Finding a Foothold on a Charged Helical Transposase: A Nanobody, Edit by Edit

Let's begin with the chemistry of the surface. Our target is a bacterial transposase, one of the enzymes that move DNA segments around genomes, and the chain shown here may be only one domain of it. The stretch that concerns us runs from K35 to A70, mostly helix with a loop near its start. Greasy and aromatic residues such as I38, F52, Y53, I62 and L66 sit in sequence among charged ones of both signs: K35, R49, R59, D63 and D67. A binder has to bury the first group without leaving the second unsatisfied. Which side chains can do both?

The target reads: MSKYDNMIERNRKVSEEKISRAKSAIREMIEDEEKVTIPKLMKKTGLSRGFFYKNATVRKEIDRALDLQAGMVDSKRKILDLAMENRIELLEKTIKELKKENMELKQQNEKQQKLLNKRNLSILKS

The binder is a nanobody, a single antibody domain that usually grips through three loops, CDR1, CDR2 and CDR3. Numbers simply count along each chain from its first residue. The starting binder reads: QVQLVESGGGSVQAGGSLRLSCAASGNVEDIQLLGWFRQAPGKEREGVAALSKWFRSTYYADSVKGRFTVSLDNAKNTVYLQMNSLKPEDTALYYCAADESLLPLGWQSSKNYAYWGQGTQVTVSA

Modelled complex:
Amino acid sequence: MSKYDNMIERNRKVSEEKISRAKSAIREMIEDEEKVTIPKLMKKTGLSRGFFYKNATVRKEIDRALDLQAGMVDSKRKILDLAMENRIELLEKTIKELKKENMELKQQNEKQQKLLNKRNLSILKS
Amino acid sequence: QVQLVESGGGSVQAGGSLRLSCAASGNVEDIQLLGWFRQAPGKEREGVAALSKWFRSTYYADSVKGRFTVSLDNAKNTVYLQMNSLKPEDTALYYCAADESLLPLGWQSSKNYAYWGQGTQVTVSA
Repeated sequence: MSKYDNMIERNRKVSEEKISRAKSAIREMIEDEEKVTIPKLMKKTGLSRGFFYKNATVRKEIDRALDLQAGMVDSKRKILDLAMENRIELLEKTIKELKKENMELKQQNEKQQKLLNKRNLSILKS
Repeated sequence: QVQLVESGGGSVQAGGSLRLSCAASGNVEDIQLLGWFRQAPGKEREGVAALSKWFRSTYYADSVKGRFTVSLDNAKNTVYLQMNSLKPEDTALYYCAADESLLPLGWQSSKNYAYWGQGTQVTVSA
């Protein structure tokens, strides 16, 4: 393994560690309902302004984290609304099925109770 | 720190067009959210349009969708509001606003913007 190859691998690991630290800071800020700003990220992570603005790989990973973690840009609201409508429809189907099963079980319970009453009455006459 | 100067306001007949400009100066490198607000006499200030630099996305109030377009000339640090098909109801003092937040959530709320211009008057006669 050449010195050049070792330097490339060390640089890649350092970059990955910095990206992970930035993503963790963003997640924490969103959970704490703080504004996510570059100056705050620099302060929380110790990373440079250039790290956040000039590294295309970093930019893409941070964009993805913001999009996934912070929730919705208005343009993506339609996808979330559709997903929620689908979940509501599924739950309504489940409720309907459970209500039907509950009704059938109630009817069975009533029939069994009538049979028990009939048997108890027969015992008393005997 | 950040100064915003609006220009391009004026008087126009209904159905006309105006293009507002907002020149940003000072420490503008961390500005990520740019908004346009308006305030008619006796009314509360309302969010009209916004642009997120980070997500490269634009947002509009329902009352102006299809008529107004926000855009950015990043080289000039100037944000524009193209107002077409103007109505008397669009008459207001128009403000430019800016903030460092990466997330455009709450773009319509004036409380989410740290920097403000002095405003430029738009008057639309019937």

Everything that follows is computed: a structure prediction model scores each interface and decides each outcome, and no assay has been run. Each step edits the best design so far, which I'll call the parent. The first parent is the starting design, and the model can't place it on the target with any confidence.

1. The first step makes two edits in CDR2, W54M + Y59A. The pair ranks lower than the parent, so the starting design stays. Both edits remove an aromatic ring, leaving a flexible thioether chain at 54 and a bare methyl group at 59. Losing that aromatic surface may hurt, but neither design has a trustworthy pose, so no contact can confirm it, and the two edits can't be separated.

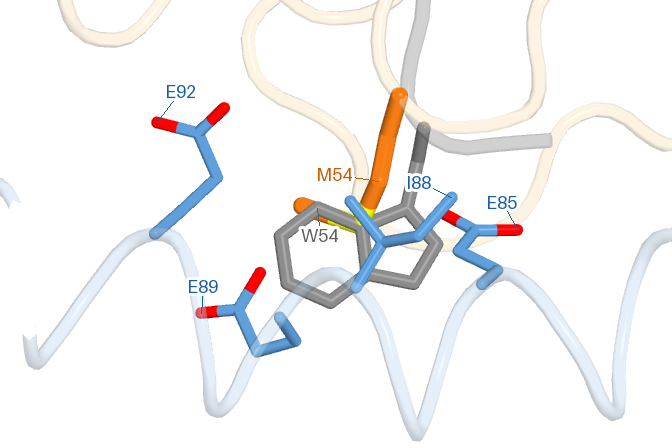
Close-up of W54M, the old binder laid onto the new pose, with the old side chain gray, the new one orange and the target's E85, I88, E89 and E92 blue. In every panel, a dashed line is a polar contact in that particular model; the text follows the consensus of the predictions, so the two can differ.

2. Next comes W54Y + E100V + S101E, one edit in CDR2 and two in CDR3. This comes out behind in the prediction, and the parent is unchanged. Y54 is still aromatic but smaller than tryptophan; V100 gives up a negative charge, while E101 adds one next door. With no dependable pose before or after, the contacts are silent on which change matters.

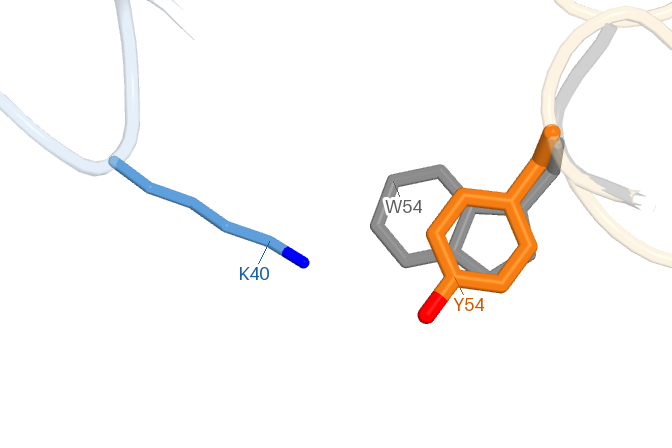
Close-up of W54Y, the old binder laid onto the new pose, with the target's K40 drawn.

3. Now D30T + S57Y, in CDR1 and CDR2. The double edit is predicted to bind worse, and the starting design remains the parent. T30 is polar but uncharged, so an acid disappears from CDR1, while Y57 puts a bulky ring where a small serine was. Either could be the trouble. Again, neither model offers a reliable contact to decide between them.

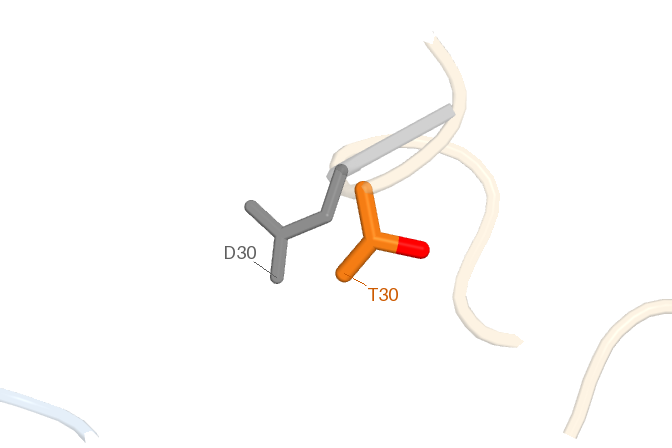
Close-up of D30T, the old binder laid onto the new pose, with no target residue close enough to be drawn.

4. Step four combines Q32F in CDR1 with E100D and L105R in CDR3. The trio ranks lower and is set aside. F32 trades a polar amide for a ring, D100 keeps the charge on a shorter chain, and R105 replaces a greasy side chain with a long positive one. Remember that this result judges the three together, on a parent that has no settled pose. It is not a verdict on any one of them.

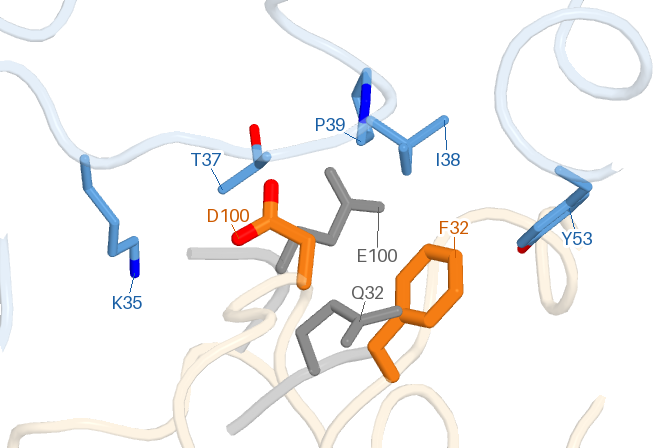
Close-up of E100D and Q32F, with the target's K35, T37, I38, P39 and Y53 drawn.

5. A single edit this time, L103E in CDR3. It ranks higher than the parent, so E103 is carried forward. The model now places the binder confidently, yet E103 itself only grazes the target's L66 and A70. So slight a touch doesn't explain the gain. What we can say is that a charged side chain is tolerated here, and that we finally have contacts to read.

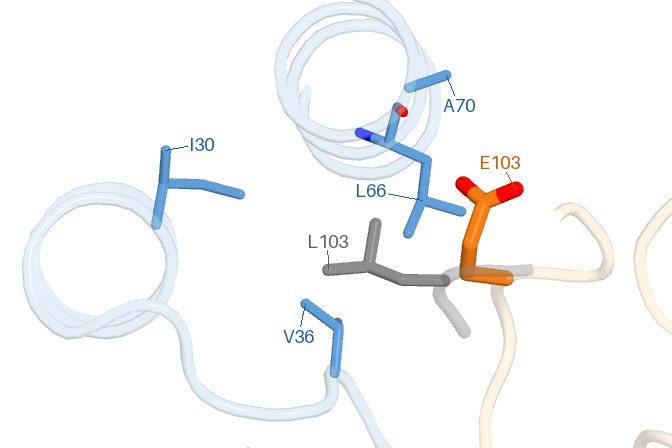
Close-up of L103E, with the target's I30, V36, L66 and A70 drawn.

6. With E103 in the parent, we try W54F + E100D + L105F. The modelled interaction gets much weaker, and the parent stays. In that parent, W54 lies against the target's I38, Y53, R59 and I62, hydrogen-bonds to D63, and uses its backbone for another hydrogen bond to R59. E100 rests on T37, and L105 on A70 and V73. The triple variant has no confident pose, so all of this is lost from view. Phenylalanine is smaller than tryptophan and can't form a side-chain hydrogen bond, which may contribute, but three edits share the blame.

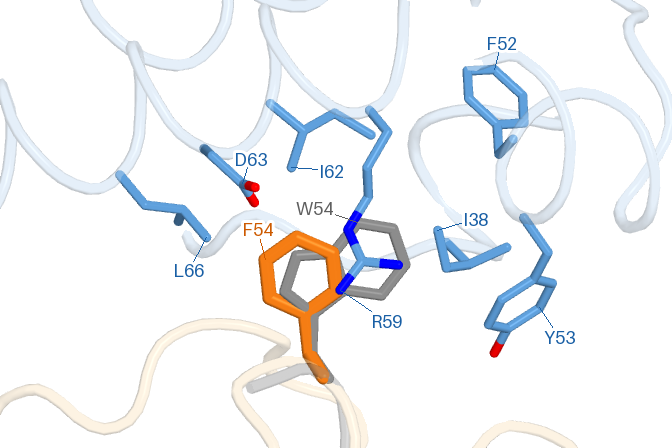
Close-up of W54F, the variant laid onto the earlier design's pose, with the target's I38, F52, Y53, R59, I62, D63 and L66 drawn.

7. Step seven brings in two tryptophans, E29W in CDR1 and L105W in CDR3. The pair is predicted to bind worse, and the parent holds. E29 had paired its negative charge with the target's R49; W29 merely brushes Y53. W105 does gain something, a hydrogen bond to the backbone of L66, and it keeps A70 while giving up V73. D30 also picks up a hydrogen bond to Y53. These gains don't rescue the design, perhaps because a charge pair has been given up, though the edits aren't isolated.

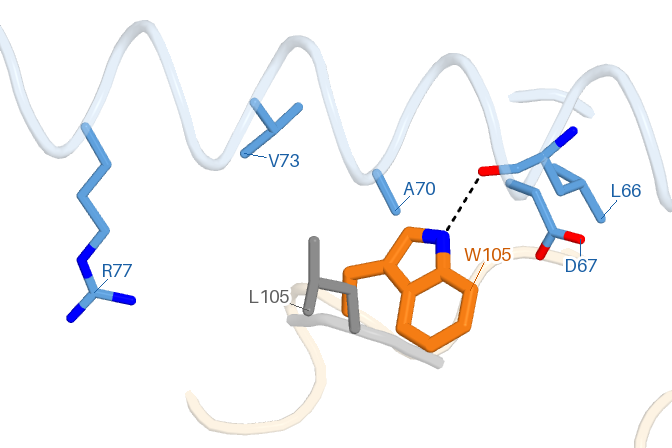
Close-up of L105W, with the target's L66, D67, A70, V73 and R77 drawn.

8. Here two acids go at once: D30L in CDR1 and D99T in CDR3. The variant ranks far lower, so both aspartates stay. In the parent, D30 sits against P39 and forms a salt bridge with R49, while D99 does the same kind of job at K35. Neither leucine nor threonine can answer a positive charge, and the confident pose disappears. Losing both charge pairs is a plausible reason, but we can't say which counts for more.

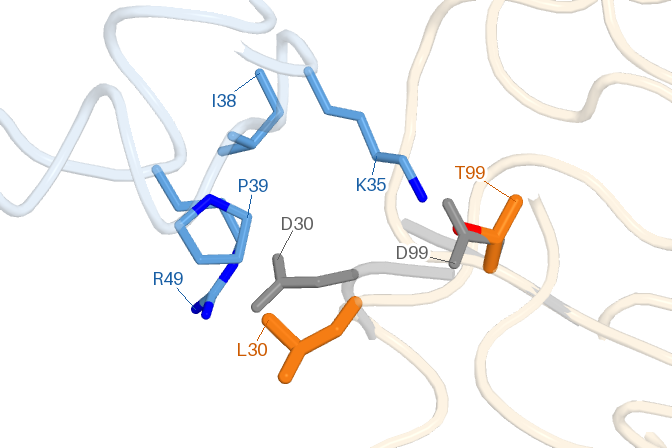
Close-up of D30L and D99T, the variant laid onto the earlier design's pose, with the target's K35, I38, P39 and R49 drawn.

9. Consider E100M, alone, in CDR3. It ranks about level with the parent, and E100 is kept. Glutamate rests against the target's T37, and so does methionine. The two chains are similar in length but not in charge, which suggests that reach matters more than the negative charge at this spot.

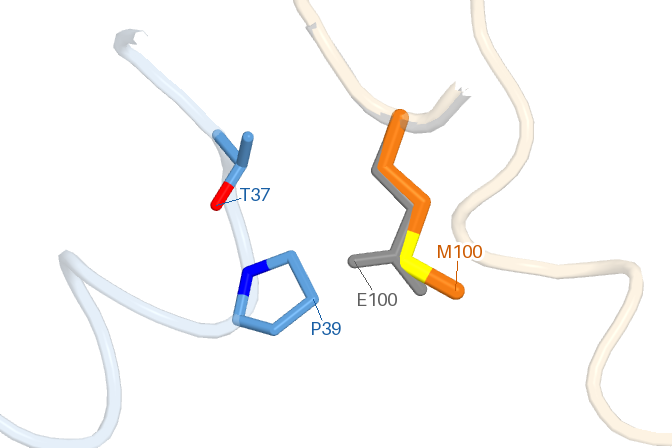
Close-up of E100M, with the target's T37 and P39 drawn.

10. Another single edit, Q32E in CDR1. The prediction barely moves, and the parent keeps its glutamine. Both side chains hydrogen-bond to the target's Y53, so the added charge appears to bring little. The backbone of E29 also gains a hydrogen bond to R49, without any clear benefit in rank.

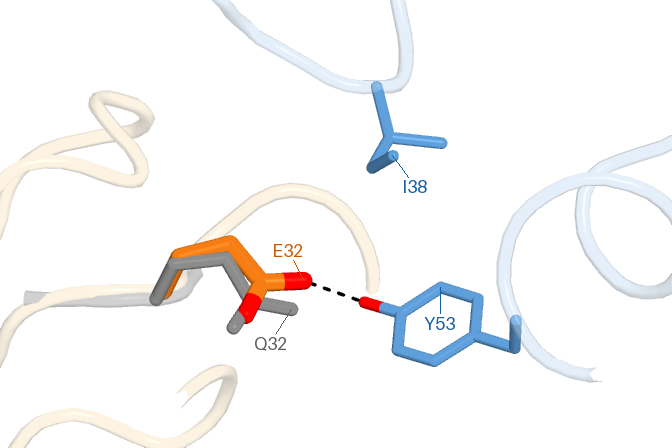
Close-up of Q32E, with the target's I38 and Y53 drawn.

11. Back to CDR3 for D99Y + L105Q. This pair falls far behind in the prediction, and neither edit is kept. Tyrosine can't replace the salt bridge from D99 to the target's K35, and glutamine is more polar than the leucine that rested on A70 and V73. The variant loses its confident pose. The missing charge at 99 may well matter, but the change at 105 is tangled up with it.

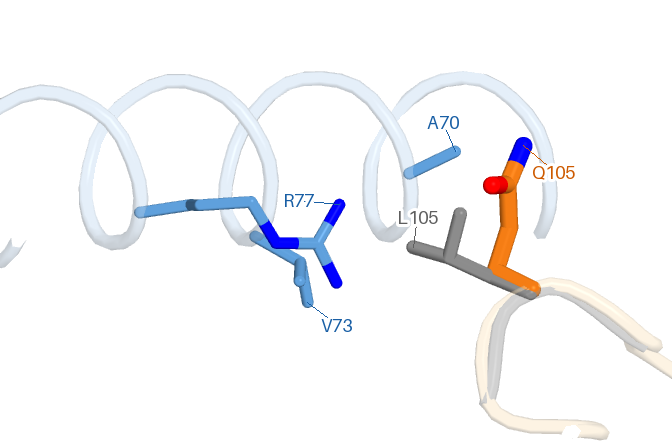
Close-up of L105Q, the variant laid onto the earlier design's pose, with the target's A70, V73 and R77 drawn.

12. S101D stands by itself, also in CDR3. It ranks far lower than the parent, which therefore keeps S101. That serine lies against the target's K35, so on charge alone an aspartate might look attractive. Instead, the confident pose is gone. The contacts don't tell us why, and it's a useful warning: an acid near a lysine isn't automatically an improvement.

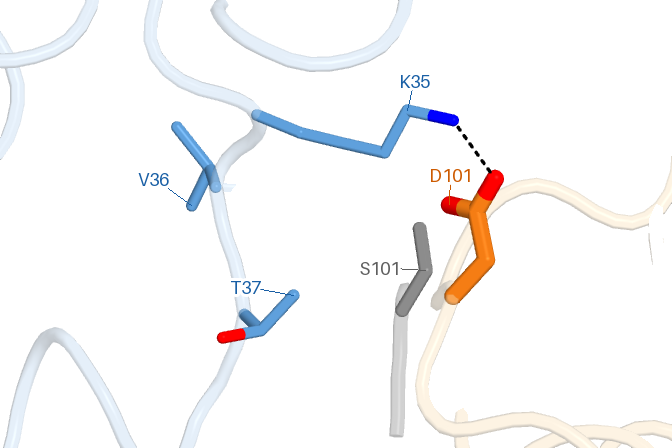
Close-up of S101D, with the target's K35, V36 and T37 drawn.

13. Now three edits together: Q32A in CDR1, with S101A and E103N in CDR3. The combination comes out ahead, and all three go into the new parent. A32 gives up the hydrogen bond to the target's Y53 and touches nothing steadily. A101 still rests on K35. N103 settles against L66 and hydrogen-bonds to its backbone, where E103 had only grazed the surface, and the backbone of E29 gains a hydrogen bond to R49. The new contacts at 103 may help, but the three edits share the credit.

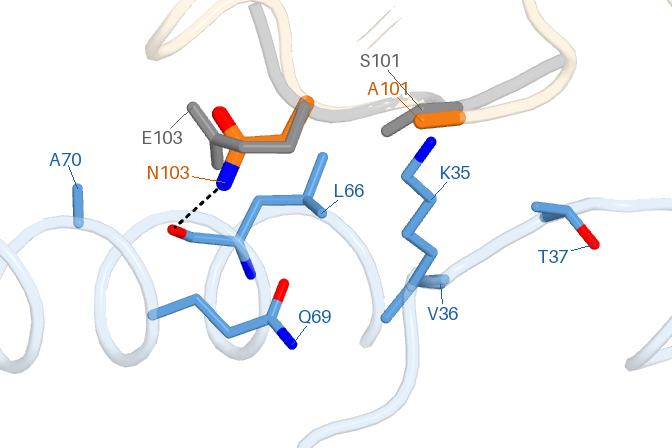
Close-up of S101A and E103N, with the target's K35, V36, T37, L66, Q69 and A70 drawn.

14. This step joins N103E, which restores the glutamate, to L105R, both in CDR3. The design is predicted to bind better, and both edits are carried forward. E103 returns to its faint touch on L66 and A70, giving up the hydrogen bond that N103 made. R105, however, forms a salt bridge with the target's D67, hydrogen-bonds to the backbone of L66 and still rests on A70, though it leaves V73. Elsewhere, W54 now reaches F52 and F55 reaches D63. Opposite charges meeting at D67 offer a likely reason, although the pair was tested only as a pair.

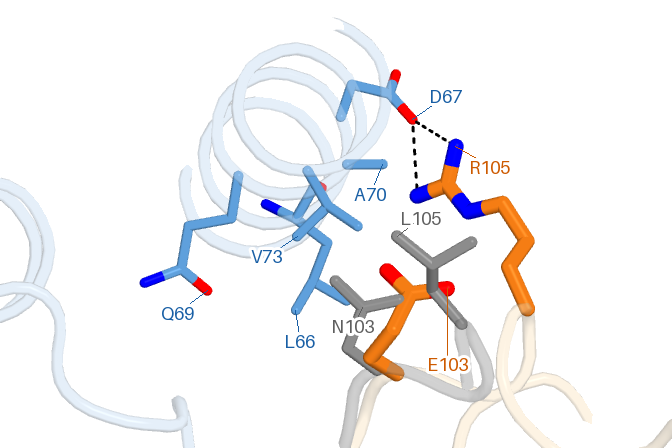
Close-up of L105R and N103E, with the target's L66, D67, Q69, A70 and V73 drawn.

15. W54N puts the CDR2 tryptophan to the test alone. The variant ranks far lower, and W54 stays. The tryptophan covers I38, F52, Y53, R59 and I62 on the target, hydrogen-bonds to D63, and adds a backbone hydrogen bond to R59. Asparagine is polar but small and has no ring, so it can't cover that greasy ground. The confident pose vanishes, and this time no other edit shares the responsibility.

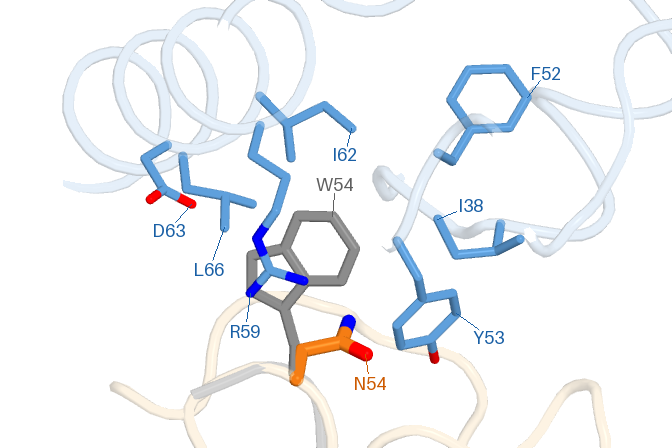
Close-up of W54N, the variant laid onto the earlier design's pose, with the target's I38, F52, Y53, R59, I62, D63 and L66 drawn.

16. Lastly, D99E + R105I, both in CDR3. The modelled interaction becomes far weaker, and the parent survives. I105 can't keep the salt bridge that R105 makes with the target's D67. E99 retains the negative charge of D99 but on a longer chain, and still no confident pose emerges. The lost charge at 105 is one likely cause; the altered length at 99 may be another.

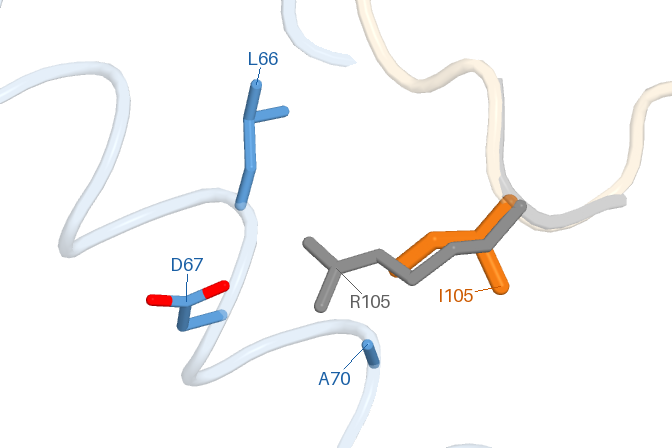
Close-up of R105I, the variant laid onto the earlier design's pose, with the target's L66, D67 and A70 drawn.

So the best design is the parent from step 14, which carries Q32A, S101A, L103E and L105R relative to the start. It ranks far above the starting design, and its predicted interface is confident. Its sequence reads: QVQLVESGGGSVQAGGSLRLSCAASGNVEDIALLGWFRQAPGKEREGVAALSKWFRSTYYADSVKGRFTVSLDNAKNTVYLQMNSLKPEDTALYYCAADEALEPRGWQSSKNYAYWGQGTQVTVSA

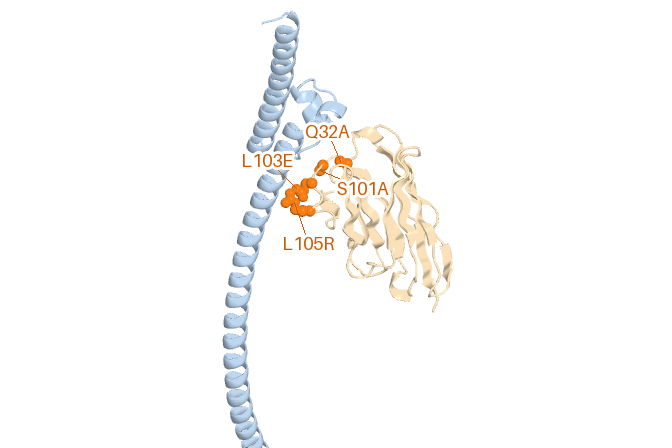
The whole final complex, target pale blue and binder pale orange, with the side chains that differ from the start as orange spheres.

What does this target want from a binder? The predictions favor a broad aromatic anchor in CDR2, ringed by well-placed charges. The clearest lesson is W54: asparagine fails there on its own, and methionine, tyrosine and phenylalanine all appear in losing combinations. Keep the tryptophan over I38, F52, Y53, R59 and I62, with F55 beside it on D63 and L66.

Around that anchor, the predictions favor acids facing the target's basic residues: E29 and D30 toward R49, and D99 toward K35. Every replacement tried at these three positions lost, though always alongside another edit, so the support is consistent rather than conclusive. At 99, even glutamate sits in a losing pair, so length may matter as well as charge.

Position 105 seems to want arginine, reaching D67 and the backbone of L66. It first appeared in a losing trio, before there was a reliable pose, and later in a winning pair, so its value may depend on its surroundings. Phenylalanine, tryptophan, glutamine and isoleucine all lost there in company.

Position 101 calls for something small: serine and alanine both rest on K35, while aspartate alone does great damage. L102 was never edited, but in the final model it covers V36, I38 and L66 and pairs backbone to backbone with V36, so it deserves protection. Position 103 accepts glutamate or asparagine. Positions 32 and 100 look more forgiving, since Q32E and E100M each changed little.

The habit to avoid is adding charge or bulk simply because a partner seems near. In these predictions, the better designs match each side chain to its particular neighbors and leave the tryptophan anchor alone.